Student: The target is a BolA family transcriptional regulator from Pseudomonadota: MQLDLITQIKTKLESCFNYSEVKVSGDGRHFQAVIVSDDFLNKNRIARHKMVYEALGKSMESEIHALSIKTYTVSEWTNIE

The starting antibody Fv, each chain numbered sequentially, is: VH: QVQLVQSGAEVKKPGSSVKVSCKASGGSISDHPVSWVRQAPGQGLEWMGWILALLGKTNYAQKFQGRVIITADESSNTAYMELNSLKSEDTAVYYCAKRGKRPRGSSSSSSNYALPIWGQGTMVTVSS VL: DIVLTQTPLSLPVSLGDQASISCRSSQSLLNYFDYNYLHWYLQKPGQSPKLLIYKASNRASGVPDRFSGSGSGTDFTLKISRVEAEDLGVYFCSQSYLGRPWTFGAGTKLELK

Modelled complex:
Amino acid sequence: MQLDLITQIKTKLESCFNYSEVKVSGDGRHFQAVIVSDDFLNKNRIARHKMVYEALGKSMESEIHALSIKTYTVSEWTNIE
Amino acid sequence: QVQLVQSGAEVKKPGSSVKVSCKASGGSISDHPVSWVRQAPGQGLEWMGWILALLGKTNYAQKFQGRVIITADESSNTAYMELNSLKSEDTAVYYCAKRGKRPRGSSSSSSNYALPIWGQGTMVTVSS
Amino acid sequence: DIVLTQTPLSLPVSLGDQASISCRSSQSLLNYFDYNYLHWYLQKPGQSPKLLIYKASNRASGVPDRFSGSGSGTDFTLKISRVEAEDLGVYFCSQSYLGRPWTFGAGTKLELK
């Protein structure tokens, strides 16, 4: 059950962000997503958060109890590796 | 389905410049990165840089920094690579190639960081 | 820059042989997202390179299942289970590690004995 939803979240996010890498983890109720994509260039934290929820869509939002979101451009990601 | 067609072979003198074109059909030149790769006769492949025109972003290999200019023109659906201050060691076949877009609904097995689509190559010969 | 070292540089075979080509990276190509950013291309004489394998083990569209890729981190292998005439040419590994300049191995020429 939780592995199916983790896979669904990961697949959905990967399909919506160009040149993205996505990692999703969680326990079936609380999920964490890390997304790297240059679609986030020149987007502030609020805009990036909105982009992620728009990508997930209403039906997935209703199944996800809590989602922690971390977004990065490629350059931002490289700087924290 | 996407095809990349490059401009024809060129013969150049040392110290001059060359500008190679790469026209896309069956897809946009601007919404996915276009890379440029060259191959000297009998040698391996050498990455030169890429452009993602949608985001106005370029990236150049350090070896070519200051000599290479990669641009794109959305109206003609064409990318360009200009190499300046040509030397005899710049004699090579120059390729454009596109990164693949991750298909909608596909898992992490997509080819979005590989080069599935290549132009036919443009021979540039630098000789006196 | 990440250096890719291919061995062997020349691989003589008979048709029907199994062939194996190695690519070693100077740095790990396995990232936080559990992908190895190592790819394989075949270039036949007078042709552009053709993508065979991406992210270490995934066959590109239209590539026969006799081609397989394996490995992780720094050591990668391309195998051809039964070499056919159309498989002859030069094989390159390539890395596209996120945020780093892309590089290629020197190539392995697969040729008839």

Tutor: Every structure here is computed, and every statement about binding comes from a prediction for the interface, not a measurement.

Student: The first variant has three HC replacements: P to I at position 33, S to R at position 106 and S to G at position 108. What happens?

Tutor: They are expected to enhance affinity, so this becomes the template. I33 keeps proline's contact with target Y19 and adds a backbone hydrogen bond to it. The pose shifts, bringing HC L52 against Y19 too, while positions 106 and 108 lose their faint contacts. Better engagement of Y19 may explain the gain, but no replacement is tested alone.

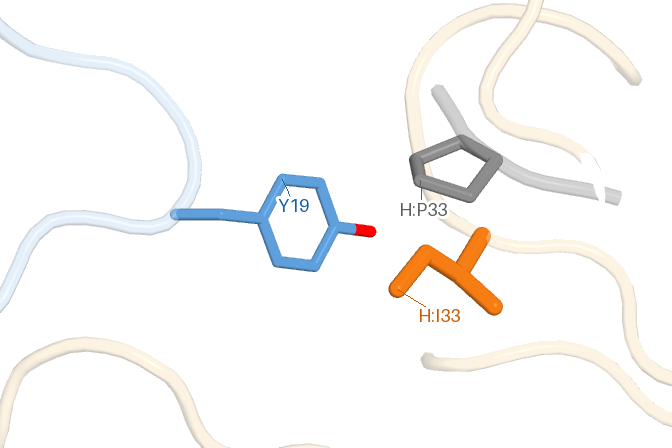
HC P to I at position 33 beside target Y19, with the old side chain gray, the new one orange and target residues blue. Dashes in these pictures mark polar contacts in a single prediction; only those that persist from model to model count as bonds in the text.

Student: Next come HC S to G at position 107, LC N to S at position 31 and LC F to L at position 33.

Tutor: That is expected to reduce affinity sharply, and no reliable complex emerges. The template's LC F33 lies against target E21, V22, K23, V34, V36 and W77, whereas the other two residues only graze the target. Losing the ring is a plausible cause.

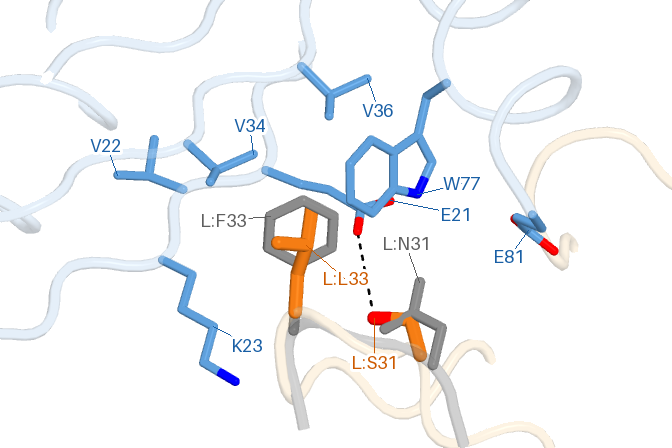
LC F to L at position 33 and N to S at position 31, with target E21, V22, K23, V34, V36, W77 and E81.

Student: What about HC L to E at position 55, with LC S to G at position 96 and G to A at position 99?

Tutor: These are expected to enhance affinity greatly, giving a new template. HC L55 rests against target D38. In a shifted pose, E55 also reaches L41 and S75, and hydrogen bonds to T73 and the V74 and S75 backbone. Those bonds may outweigh its like charge near D38 and the loss of HC K57's salt bridge. The LC replacements make little contact, but could still contribute.

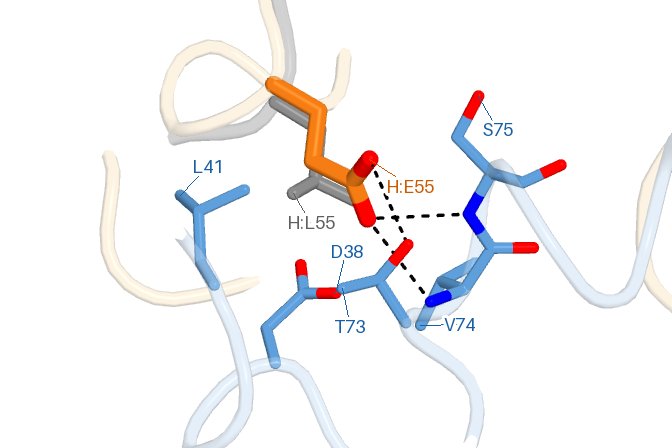
HC L to E at position 55, with the old binder overlaid on the new pose, near target D38, L41, T73, V74 and S75.

Student: And HC R to G at position 99, HC K to Y at position 101 and LC Y to T at position 32?

Tutor: The combination is expected to reduce affinity. Both HC positions largely lose hold of target Y19. LC T32 keeps target W77 and bonds to E81, but gives up tyrosine's contacts with K23 and V34. Either loss could matter.

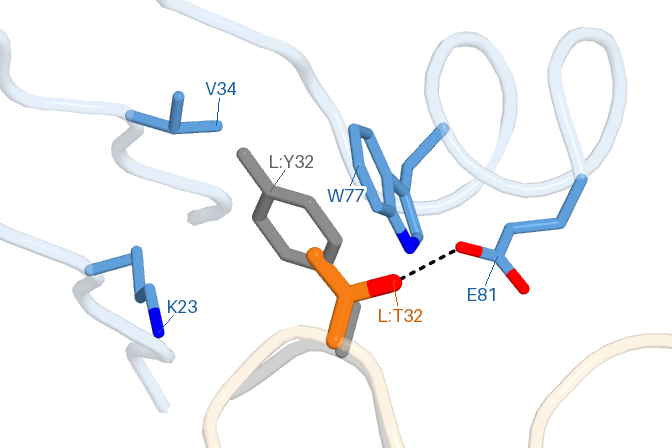
LC Y to T at position 32, with target K23, V34, W77 and E81.

Student: Suppose we take HC R to N at position 104, LC F to D at position 33 and LC Y to W at position 37?

Tutor: Expect a large reduction in affinity; the variant has no dependable pose. In the template, HC R104 bonds to the target C16 backbone and LC Y37 to target E21. Aspartate at LC 33 would put a negative charge among valines and beside E21, probably a poor substitute for the ring.

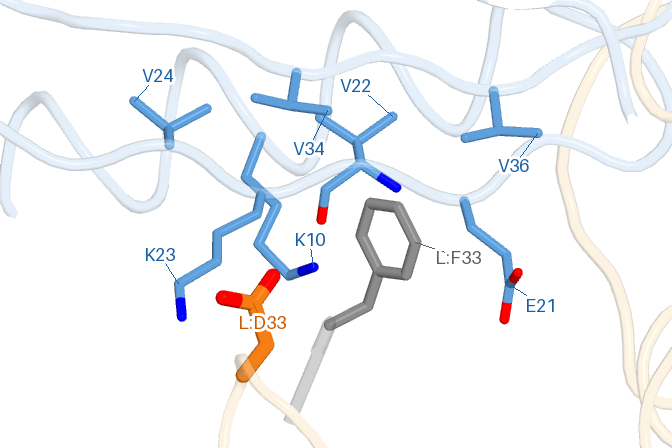
LC F to D at position 33, overlaid on the earlier pose, near target E21, V22, K23, V34 and V36.

Student: How does HC L to F at position 54 fare?

Tutor: It is expected to leave affinity about unchanged, so the template stays. Leucine touches target D38 and L41, phenylalanine only L41. Small gains and losses elsewhere seem to balance, suggesting room for either hydrophobic side chain.

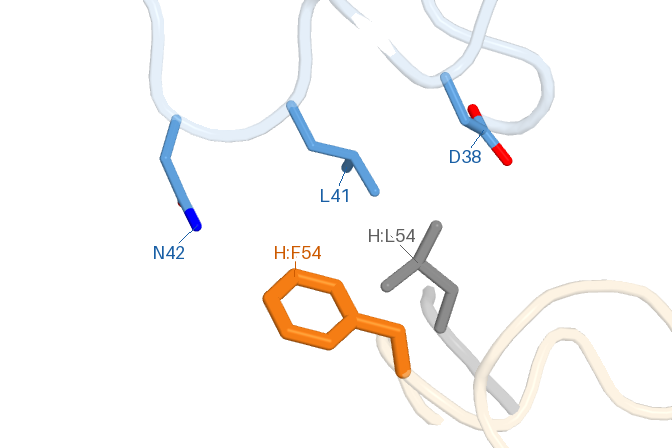
HC L to F at position 54, with target D38, L41 and N42.

Student: Now HC G to Q at position 105, with LC Y to L at position 32 and Y to P at position 35.

Tutor: Affinity is expected to fall steeply, and the binder cannot be placed reliably. The template's HC G105 shares a backbone hydrogen bond with target S15, LC Y32 holds target K23, V34 and W77, and LC Y35 bonds to target E14. Both rings go, and proline may also distort the loop.

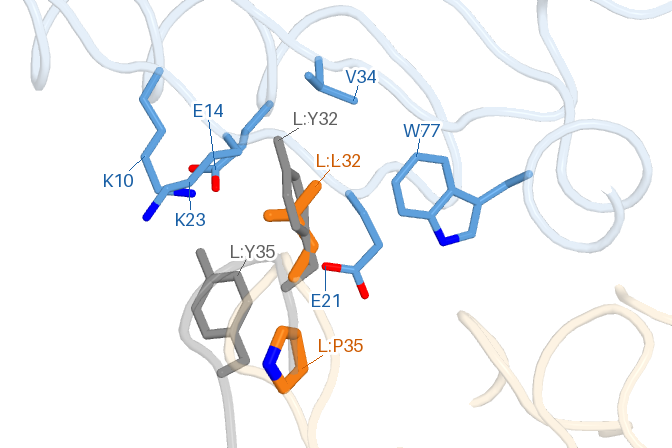
LC Y to L at position 32 and Y to P at position 35, with target K10, E14, E21, K23, V34 and W77.

Student: What of HC L to Y at position 54, LC Y to N at position 32 and LC F to W at position 33?

Tutor: They are expected to reduce affinity substantially. LC W33 retains all of phenylalanine's partners, and HC Y54 still meets target L41. LC N32, however, only brushes target K23 and loses V34 and W77, making it the leading suspect.

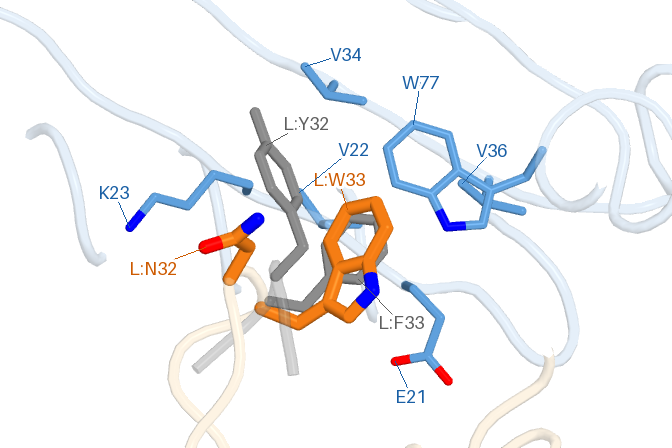
LC F to W at position 33 and Y to N at position 32, with target E21, V22, K23, V34, V36 and W77.

Student: And LC Y to F at position 97?

Tutor: Little change in affinity is expected, and the tyrosine stays. Its hydrogen bonds to target E21 and W77 give way to ring contacts with W77 and E81, so the hydroxyl appears dispensable.

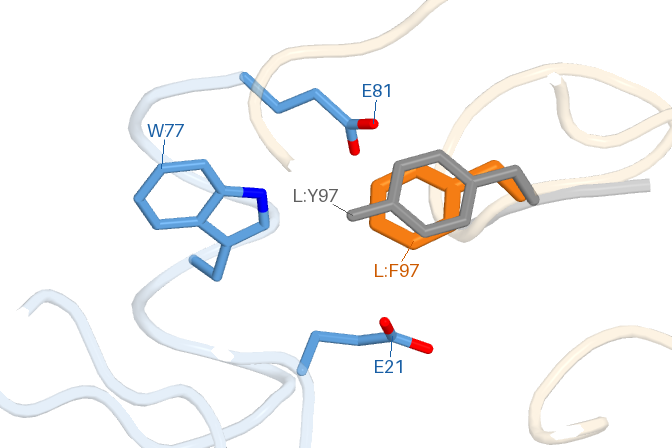
LC Y to F at position 97, with target E21, W77 and E81.

Student: Consider HC R to V at position 99, HC Y to A at position 113 and LC F to L at position 33.

Tutor: This set is expected to reduce affinity strongly. HC V99 still contacts target Y19, and HC A113 loses only marginal contacts. LC L33 no longer reaches target V22 or V36, suggesting it underfills the site, though HC N112 also lets go of Y19.

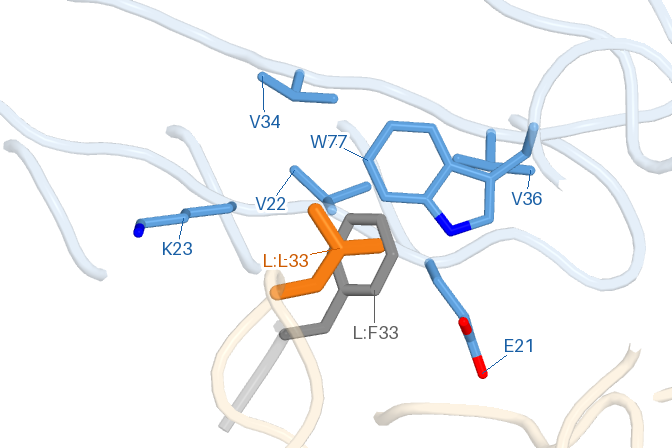
LC F to L at position 33, with target E21, V22, K23, V34, V36 and W77.

Student: What happens with HC G to K at position 105, HC N to D at position 112 and LC Y to G at position 35?

Tutor: A major drop in affinity is expected, with no trustworthy pose. The template's three residues hydrogen bond to the target's S15 backbone, Y19 backbone and E14, respectively. Aspartate lacks asparagine's side-chain donor and glycine lacks tyrosine's hydroxyl, but their effects cannot be separated.

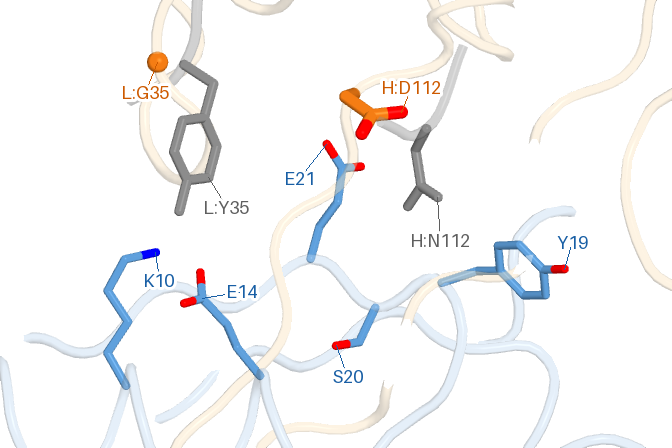
HC N to D at position 112 and LC Y to G at position 35, overlaid on the earlier pose, near target E14, Y19, S20 and E21.

Student: Then HC E to D at position 55, HC S to I at position 110 and LC D to I at position 34?

Tutor: These are expected to reduce affinity considerably. The shorter HC D55 retains just a bond to target S75, and LC I34 forfeits the salt bridge with target K23. HC I110 gains contact with target Y19, apparently too little to compensate.

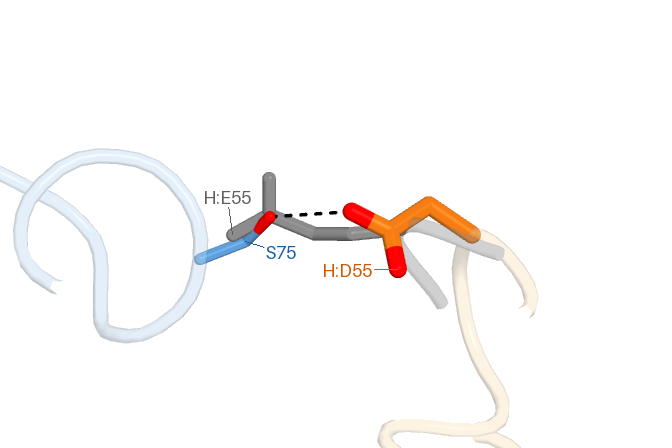
HC E to D at position 55, with the old binder overlaid on the new pose, near target S75.

Student: What about HC R to P at position 104?

Tutor: Affinity is expected to hold roughly steady, and the template is kept. The bond to the target C16 backbone disappears, while HC K101 gains one to target Y19. The arginine seems optional, which points toward the LC replacements in the earlier variant containing HC N104.

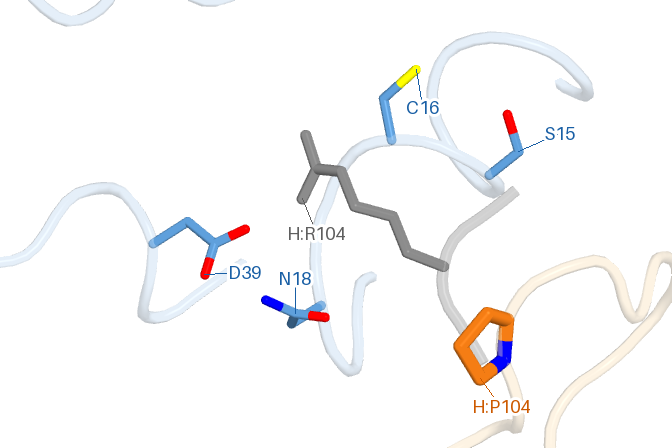
HC R to P at position 104, with target S15, C16, N18 and D39.

Student: And HC R to K at position 106?

Tutor: No appreciable change in affinity is expected, so arginine remains. It only skims target S15, and lysine likewise skims E14 and S15, preserving the charge at a peripheral position.

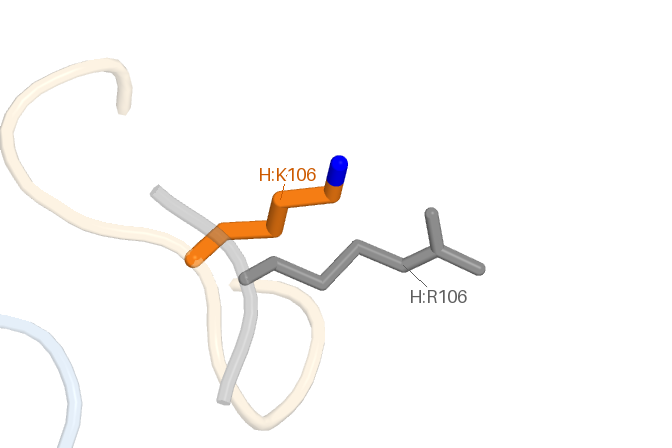
HC R to K at position 106, with no target residue close enough to draw.

Student: Take HC R to K at position 104, HC S to T at position 110 and LC Y to R at position 32.

Tutor: Together they are expected to reduce affinity. Neither new HC residue holds the target. LC R32 keeps target W77 and reaches I80 and E81, but abandons K23 and V34. Since HC 104 tolerates proline, the lost tyrosine is a likelier cause.

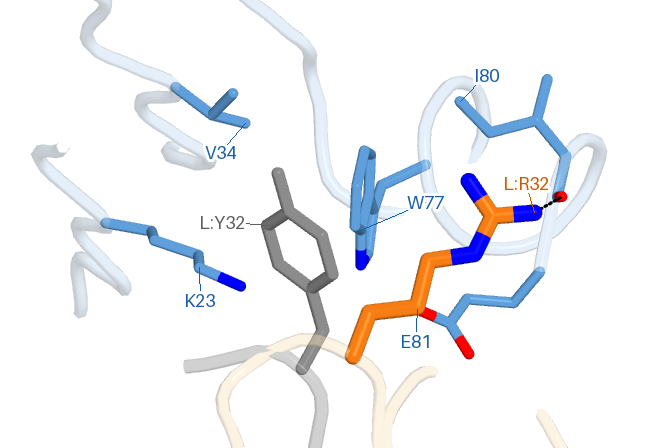
LC Y to R at position 32, with target K23, V34, W77, I80 and E81.

Student: How about HC L to A at position 54, HC R to S at position 106 and LC N to D at position 31?

Tutor: Lower affinity is expected. HC S106 gains a backbone bond with target S15, but HC A54 loses target D38 and scarcely reaches L41. LC D31 loses asparagine's hydrogen bond to target E21, perhaps because the two acids repel.

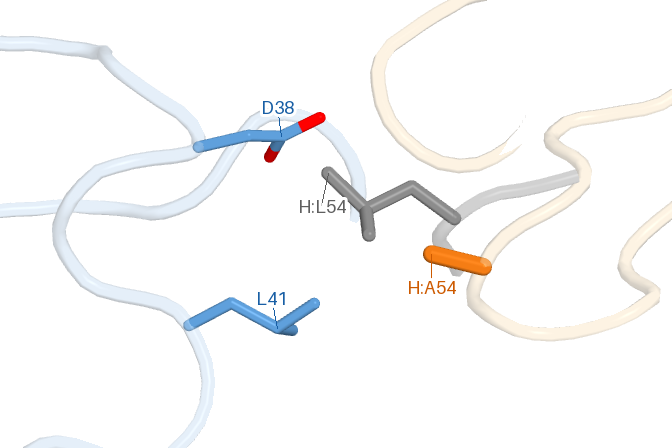
HC L to A at position 54, with target D38 and L41.

Student: And HC G to H at position 100?

Tutor: This is expected to enhance affinity, and it becomes the template. Glycine grazes target Y19 and histidine makes no lasting contact, so the effect is presumably indirect, perhaps through loop shape. The pose shifts: HC I33 returns to Y19 and HC K57 regains its salt bridge with target D38, while HC D31 and H32 leave Y19.

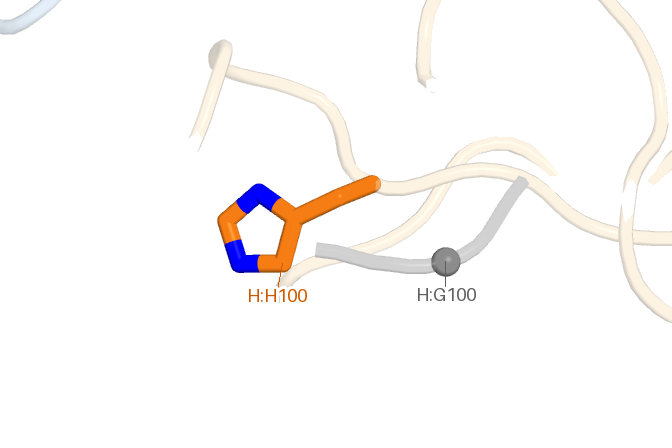
HC G to H at position 100, with the old binder overlaid on the new pose and no target residue close enough to draw.

Student: Which design is best overall?

Tutor: That last one, with a confidently modelled interface and much higher expected affinity than the start. It carries HC I33, E55, H100, R106 and G108, plus LC G96 and A99: VH: QVQLVQSGAEVKKPGSSVKVSCKASGGSISDHIVSWVRQAPGQGLEWMGWILALEGKTNYAQKFQGRVIITADESSNTAYMELNSLKSEDTAVYYCAKRHKRPRGRSGSSSNYALPIWGQGTMVTVSS VL: DIVLTQTPLSLPVSLGDQASISCRSSQSLLNYFDYNYLHWYLQKPGQSPKLLIYKASNRASGVPDRFSGSGSGTDFTLKISRVEAEDLGVYFCSQGYLARPWTFGAGTKLELK

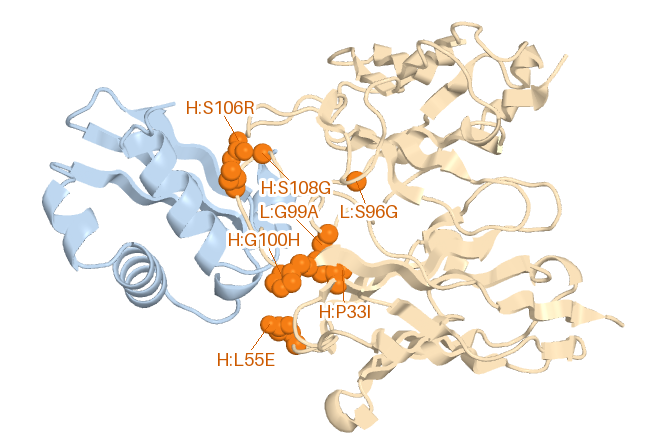
The final complex, with the target pale blue, the binder pale orange and side chains that differ from the start as orange spheres.

Student: So what does this target want from a binder?

Tutor: The predictions favor LC Y32 and F33, aromatic rings covering the target's strand residues E21 to K23, V34 and V36, along with W77. Every variant replacing either fares worse, though always with other replacements present. Nearby, they favor acidic LC D34 opposite target K23, hydrogen-bonding LC Y35 near E21, and either tyrosine or phenylalanine at LC 97.

On the HC, I33, R99 and K101 engage target Y19, R102 bonds to S15, C16 and N18, and basic K57 pairs with D38. Histidine is favored at HC 100, as is glutamate at HC 55, although its hydrogen bonds do not persist in the final pose. HC 104 and 106 show some latitude.

The predictions argue against removing the LC rings, placing acids beside target E21, or shrinking HC 54 and 55, with the caution that these lessons come from combined replacements.